A lysine on one strand of the target sits between two acidic side chains of the starting nanobody, forming a salt bridge with each. It belongs to a PrcB family protease complex subunit from Virgibacillus. Every structure and binding outcome here is computed, and none is measured.

The target: MSDKLAFQKTKVDAAPDNVQEWIRQNRSKQQNKVFRENGKTYVVILLGQKTTGGYNVEMEQIRRAKTENGNSINLVSYSVTEPEQGSINIQVLTYPMAIAVLDGEVKGEFQFKRKKNGEK

The starting nanobody, numbered sequentially rather than by an antibody scheme: QVQLQESGGGLVQPGGSLRLSCAASGRTSGSRDMSWFRQAPGKEREFVAVASSSGGKKFYADSVQGRFTVSRDDAKNTVYLQMNSLKPEDTAVYYCAIENVDGPSIEDDYWGQGTQVTVSA

The predicted pose of the binder on its target:
Amino acid sequence: MSDKLAFQKTKVDAAPDNVQEWIRQNRSKQQNKVFRENGKTYVVILLGQKTTGGYNVEMEQIRRAKTENGNSINLVSYSVTEPEQGSINIQVLTYPMAIAVLDGEVKGEFQFKRKKNGEK
Amino acid sequence: QVQLQESGGGLVQPGGSLRLSCAASGRTSGSRDMSWFRQAPGKEREFVAVASSSGGKKFYADSVQGRFTVSRDDAKNTVYLQMNSLKPEDTAVYYCAIENVDGPSIEDDYWGQGTQVTVSA
């Protein structure tokens, strides 16, 4: 029916221990990673360390597709809200992230596209 | 403001071919994904294909891979869908969409009015 993959948002403390440990060790850098654990798939987006609050990451859609050569891929669209321009912000270290959990060990490569603020 | 108009739909026999076109009017800046979706009666709108803005990559739904080819002509702001080996289950209204970089959701993209494709004996 639909190529959209159903997912639920999750918090770090509800993720498997190895996912939590990886996040703890890597959250200062911008990067994305997929884990397949215990019959589920965890899609993690890390924005890296920020010096202010006001960042938010939203996972918008995960869609299965095929390349022209027939290879299966999973396309992840996400958005980032940034702090309001012109705000005076107290310097506070933050580690904005999003974690999605999908049922099953989803096969194929995951590719990520950031939507919104594309011109900035 | 971007306005889109699909064309090339019609009635065709199973195994036949059609080529859809979607021309954009208005200004677009930068490279943008150009996509095709379809909606059959009583079903949700479903993804068909995308011509990605980066690297010329193309992606397809499982149901059309190998039969449909998406392409784009950026000089004309036009996306095409070559549909071969058509089946009755391809019957739907086909919509084109162009990525709206100001909105995070697919619903925020620019959408055409649709063109009917009917595959029937």

That lysine is target K113, and its partners are the binder's D33 in CDR1 and E99 in CDR3. Binder D109 pairs with target K115, while F59 in CDR2 lies against target T67, I73 and L75. The framework joins in too, with F47 on target R63, and Y60, D62 and Q65 along the target stretch from K66 to G70. Each mutant is compared with the template, the best design so far.

We begin with S54V and G56R, at CDR2 positions that have no steady contact with the target. Carrying both, the binder is predicted to attach far less firmly. The mutant has no reliable pose, and the old contacts don't explain why.

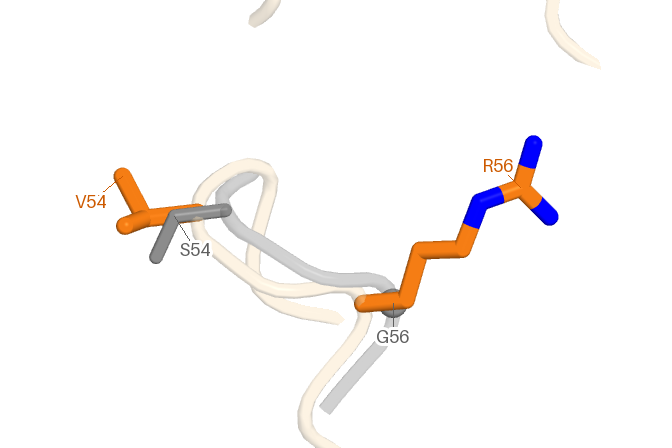
S54V and G56R on the template's pose, with old side chains gray, new ones orange and no target residue (blue in close-ups) near enough to draw. Each close-up shows one of several predicted models, with close polar atoms joined by dashes; the text counts only contacts that most of the models share.

Next come S29A and D33N in CDR1, with K57R in CDR2. S29 makes no lasting contact, D33 pairs with target K113, and K57 grazes target Q111. Applied together, the changes are predicted to be highly detrimental to binding. No dependable pose emerges. Asparagine has aspartate's shape without its charge, so losing the salt bridge is a plausible cause.

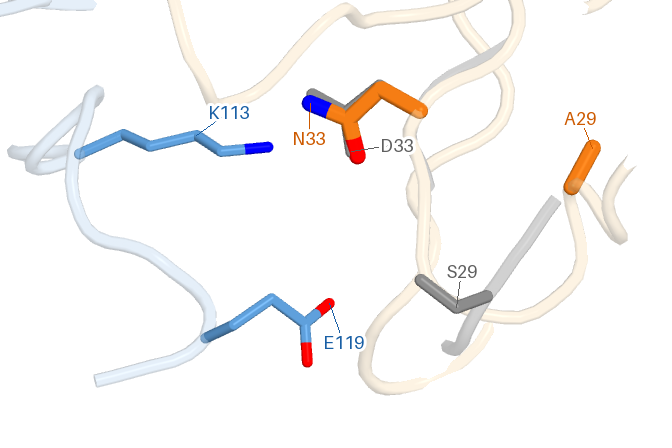
D33N and S29A on the template's pose, with target K113 and E119.

Another mutant combines S54V and K57R with I106P in CDR3. Of the old residues, only K57 reaches the target, lightly, at Q111. The predicted verdict is severe impairment. The binder's placement becomes uncertain, and the contacts offer no explanation.

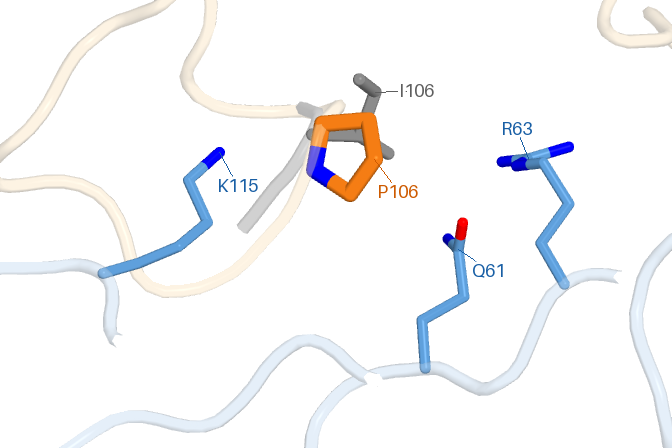
I106P on the template's pose, with target Q61, R63 and K115.

D33Q, F59T and P104D span the CDRs. D33 holds target K113, F59 covers target T67, I73 and L75, and P104 rests on target E60. This mutant is modelled as by far the weaker binder, with no trustworthy pose. Possible reasons abound: a salt bridge loses its acid, a hydrophobic patch loses its aromatic cover, and a negative charge arrives near E60.

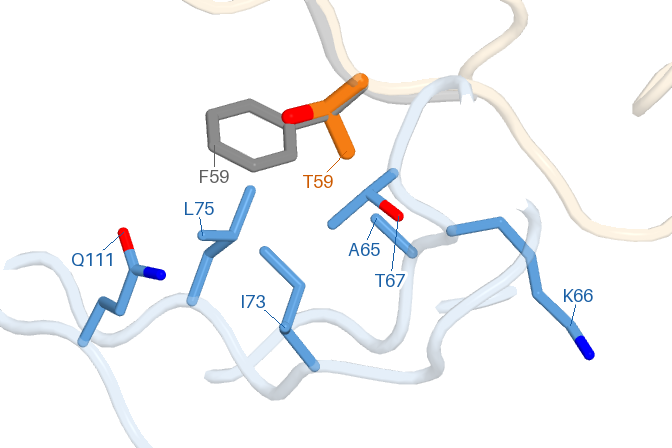
F59T on the template's pose, with target residues including T67, I73 and L75.

In CDR3, take G103S, S105P and D109R. G103 brushes target K115 and K116, S105 brushes K115, and D109 forms a salt bridge with it. The mutant's predicted grip is much looser than before. Its pose is unresolved, perhaps because arginine turns attraction to K115 into repulsion, though the other changes could also distort the loop.

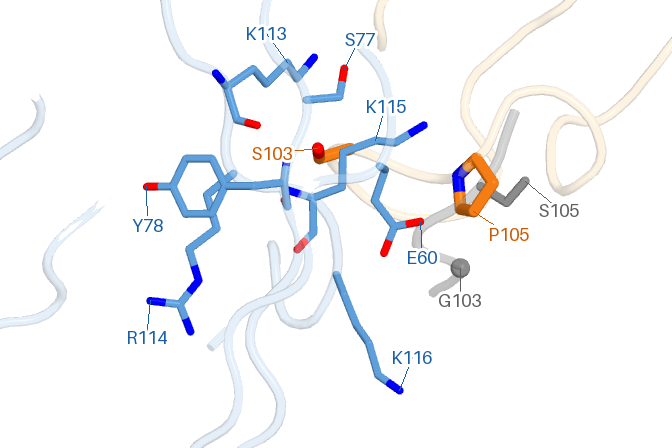
G103S and S105P on the template's pose, with target residues including E60, K115 and K116.

G56R now pairs with I106L, replacing residues that both lack a steady target contact. If these changes are made, binding is likely to be far poorer. The model cannot place the binder with confidence. Contacts don't account for this, though glycine allows backbone turns that arginine may not tolerate.

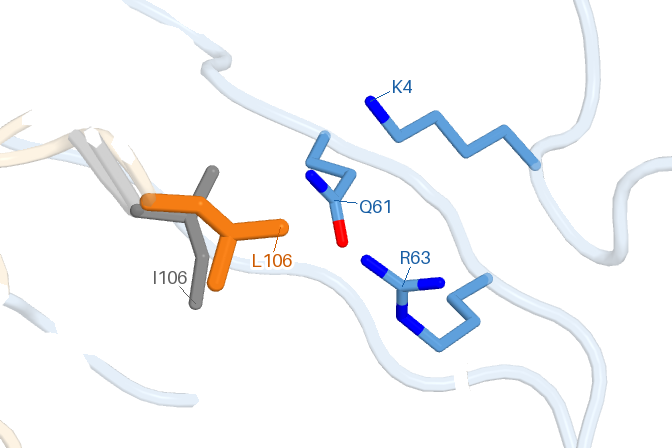
I106L on the template's pose, with target K4, Q61 and R63.

S105R and D109N both alter neighbors of target K115, which S105 skims and D109 pairs with. Carrying them, the binder is expected to attach far less firmly. No convincing pose remains. Removing an acid and adding a base probably suits this lysine-rich loop badly.

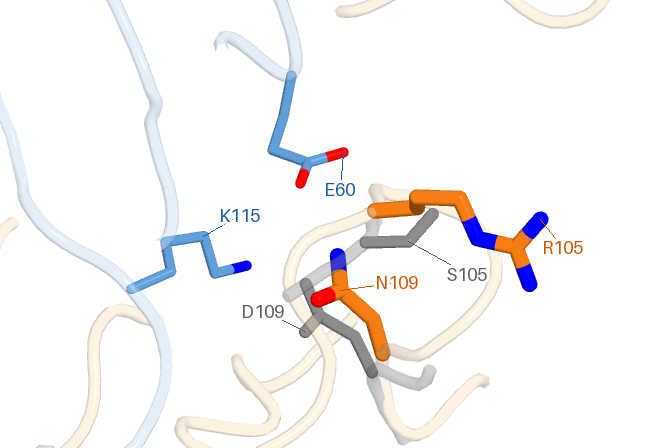
D109N and S105R on the template's pose, with target E60 and K115.

V101L and S105L put leucines into CDR3, where V101 lightly touches target K116 and N117, and S105 target K115. The pair is predicted to be very harmful to binding. The pose is uncertain, and extra hydrophobic bulk may fit poorly against so polar a surface.

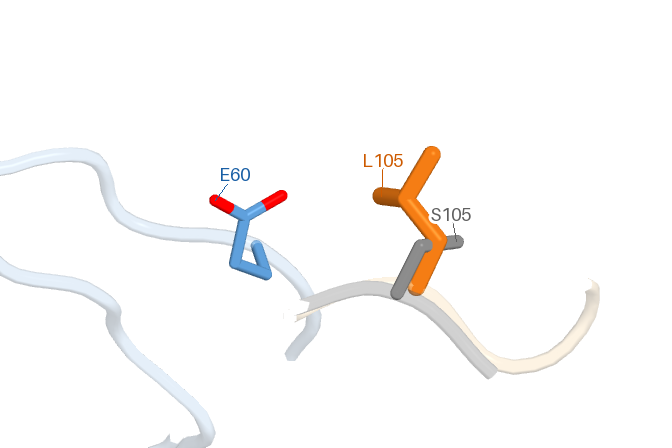
S105L on the template's pose, with target E60.

Now consider F59M, V101N and D102K. F59 sits on target T67, I73 and L75, while V101 grazes target K116 and N117, and D102 grazes K116. The computed verdict is a large impairment, without a credible pose. Flexible methionine may be a poor substitute for a flat ring, and the new lysine may repel K116.

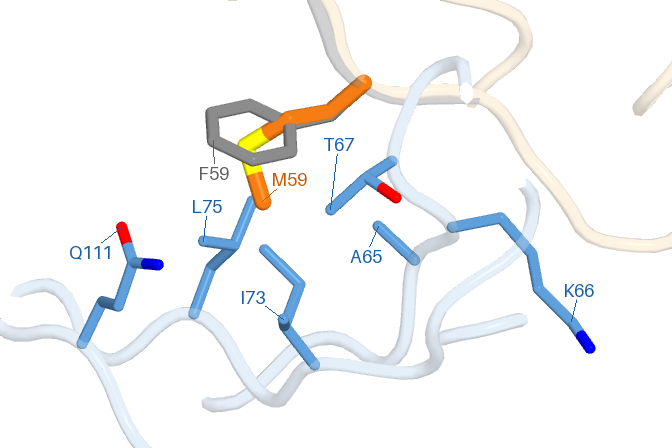
F59M on the template's pose, with target residues including T67, I73 and L75.

S52Y joins K57R in CDR2, where S52 has no stable contact and K57 just reaches target Q111. Against the template, this is predicted to be much the weaker binder. It finds no settled pose. Tyrosine's large ring may not fit, but the contacts can't confirm that.

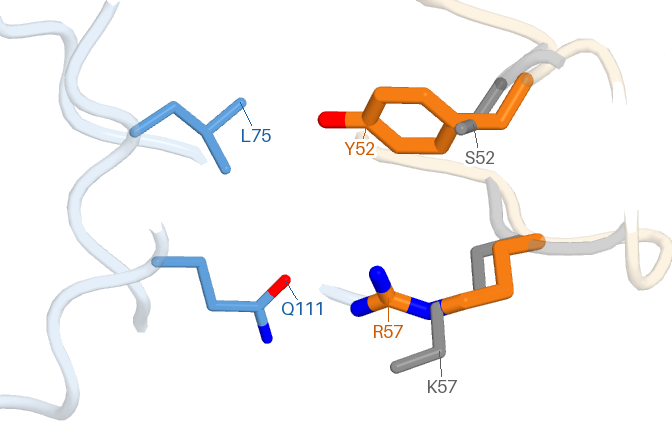
S52Y and K57R on the template's pose, with target L75 and Q111.

F59V and V101I replace the ring lying on target T67, I73 and L75, and the valine skimming target K116 and N117. The modelled grip is far looser than before, and the pose is again unreliable. Since V101I adds only one carbon, the likelier cause is that valine at 59 covers too little of the patch.

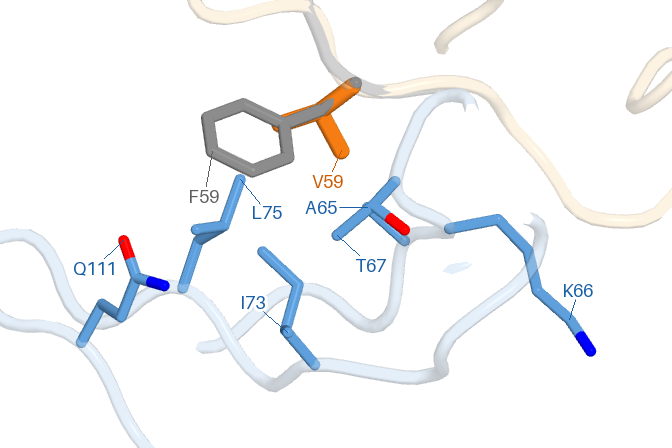
F59V on the template's pose, with target residues including T67, I73 and L75.

D102E and G103L enlarge adjacent CDR3 residues. Both old residues brush target K116, and G103 also brushes K115. With these changes, binding is likely to be much poorer. No clear pose survives. The charge is preserved, so crowding or lost glycine flexibility seems more plausible.

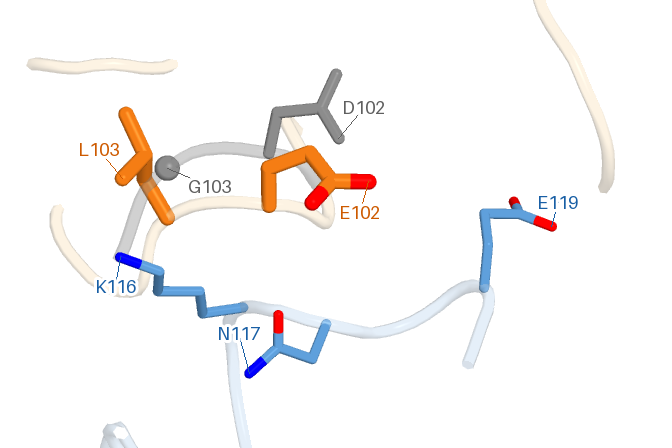
D102E and G103L on the template's pose, with target K116, N117 and E119.

D33E lengthens the acid paired with target K113, and P104L replaces the proline resting on target E60. Carrying both, the binder is predicted to hold on far less firmly, with no dependable pose. The salt bridge may need aspartate's exact reach, or the loop may need proline's rigidity.

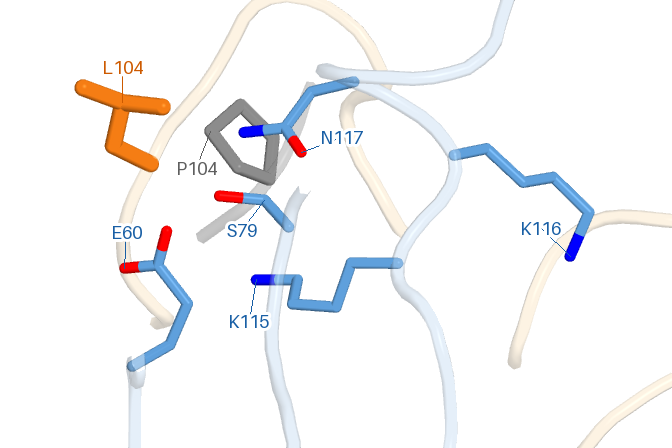
P104L, with target E60, S79, K115, K116 and N117.

R32N in CDR1 comes with I106P in CDR3, and neither old residue contacts the target steadily. Together they are predicted to be beneficial for binding, and this mutant becomes the template. N32 still has no steady partner, P106 grazes target Q61, and framework F37 now packs against target R63. Proline may steady the loop, and dropping arginine may ease repulsion from the target's lysines. I106P also appeared in a mutant that fared badly, so the accompanying changes evidently matter.

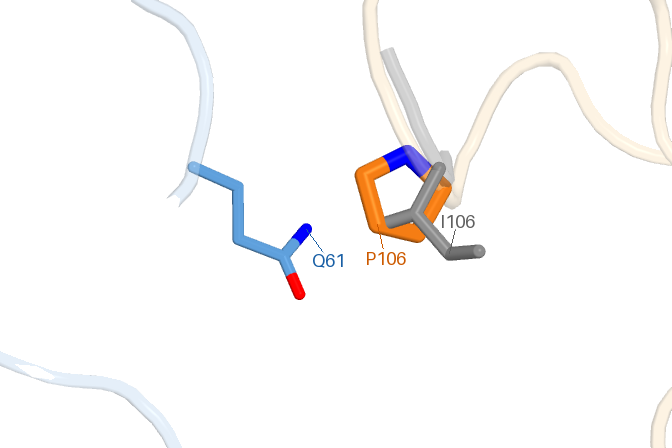
I106P, with target Q61.

Onto this template go S52I and K57R in CDR2 and N100G in CDR3. S52 has no steady contact, K57 skims target Q111, and N100 skims target K115. The predicted verdict is improvement, and all three changes are carried forward.

I52 packs against target K113, probably using the hydrocarbon part of the lysine. R57 hydrogen bonds to target Q111 and the backbone of F112, while G100 makes a backbone-to-backbone hydrogen bond with target G118. Binder F59 now reaches Q111 and the P104 backbone bonds to K115, although F47 loses a contact with target D3. Glycine may let the loops draw closer, but no single change can take the credit, and K57R appeared in poor mutants too.

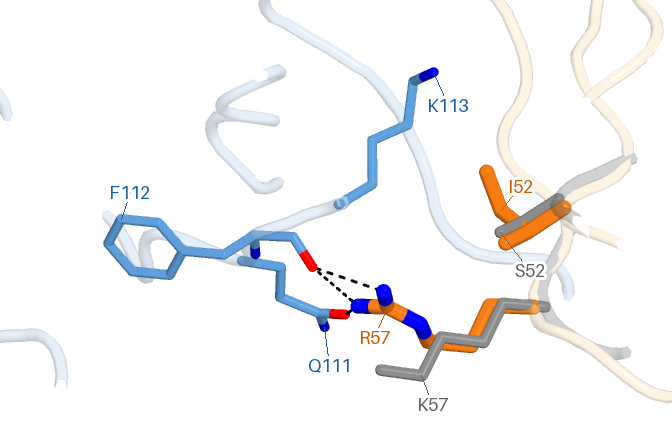
K57R and S52I with the old binder laid onto the new pose, beside target Q111, F112 and K113.

N32Y and G100D are built on the updated template, where N32 brushes target K116 and G100 bonds to the backbone of target G118. This mutant is predicted to be the weaker binder, so the template stays. Neither new residue holds a steady contact, and binder P104 loses its hydrogen bond to K115 and its packing on N117. A side chain at 100 may push the loops apart, though the tyrosine could contribute.

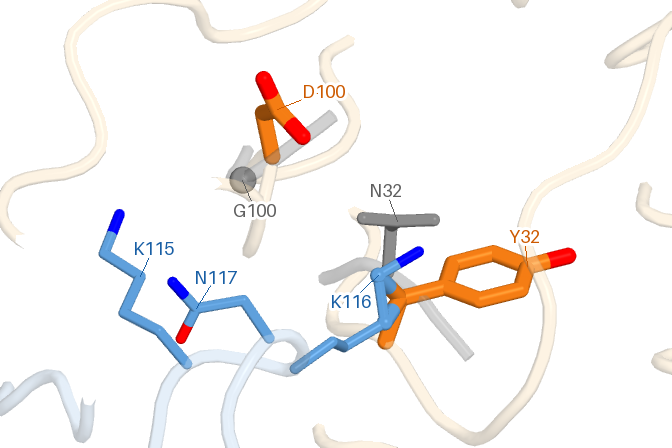
G100D and N32Y, with target K115, K116 and N117.

The best design carries R32N, S52I, K57R, N100G and I106P. It is predicted to bind far better than the start, with a confidently modelled interface.

Its sequence: QVQLQESGGGLVQPGGSLRLSCAASGRTSGSNDMSWFRQAPGKEREFVAVAISSGGRKFYADSVQGRFTVSRDDAKNTVYLQMNSLKPEDTAVYYCAIEGVDGPSPEDDYWGQGTQVTVSA

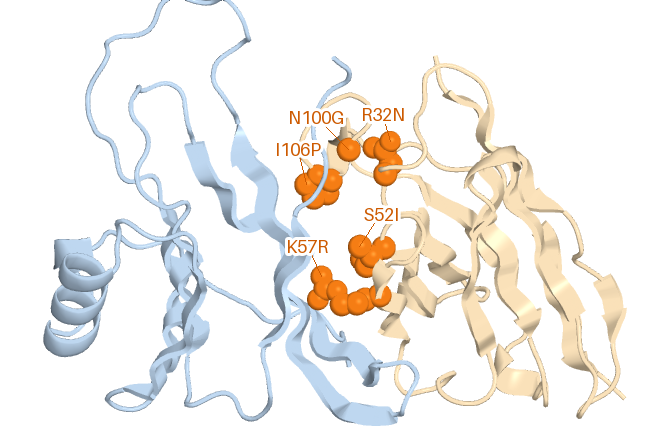
The final complex, with the target pale blue, the binder pale orange and the changed side chains as orange spheres.

The predictions favor a binder that meets the target's lysines with acids: D33 and E99 for K113, D109 for K115, and D62 for K66. They favor phenylalanine at binder position 59 over target T67, I73 and L75, a branched hydrophobic residue at 52 against K113, and arginine at 57 for Q111 and F112. In CDR3, they favor glycine at 100 and proline at 104, whose backbones bond to the target loop from K115 to G118. Asparagine at 32 and proline at 106 help as a pair in the models. The framework's F47, Y60 and Q65 complete the interface, though they were never varied.

The predictions argue against replacing binder D33, F59 or D109, adding bulk or positive charge from 101 to 105, and enlarging S54 or G56. Every mutant combined changes, so these cautions rest on recurring patterns rather than isolated tests.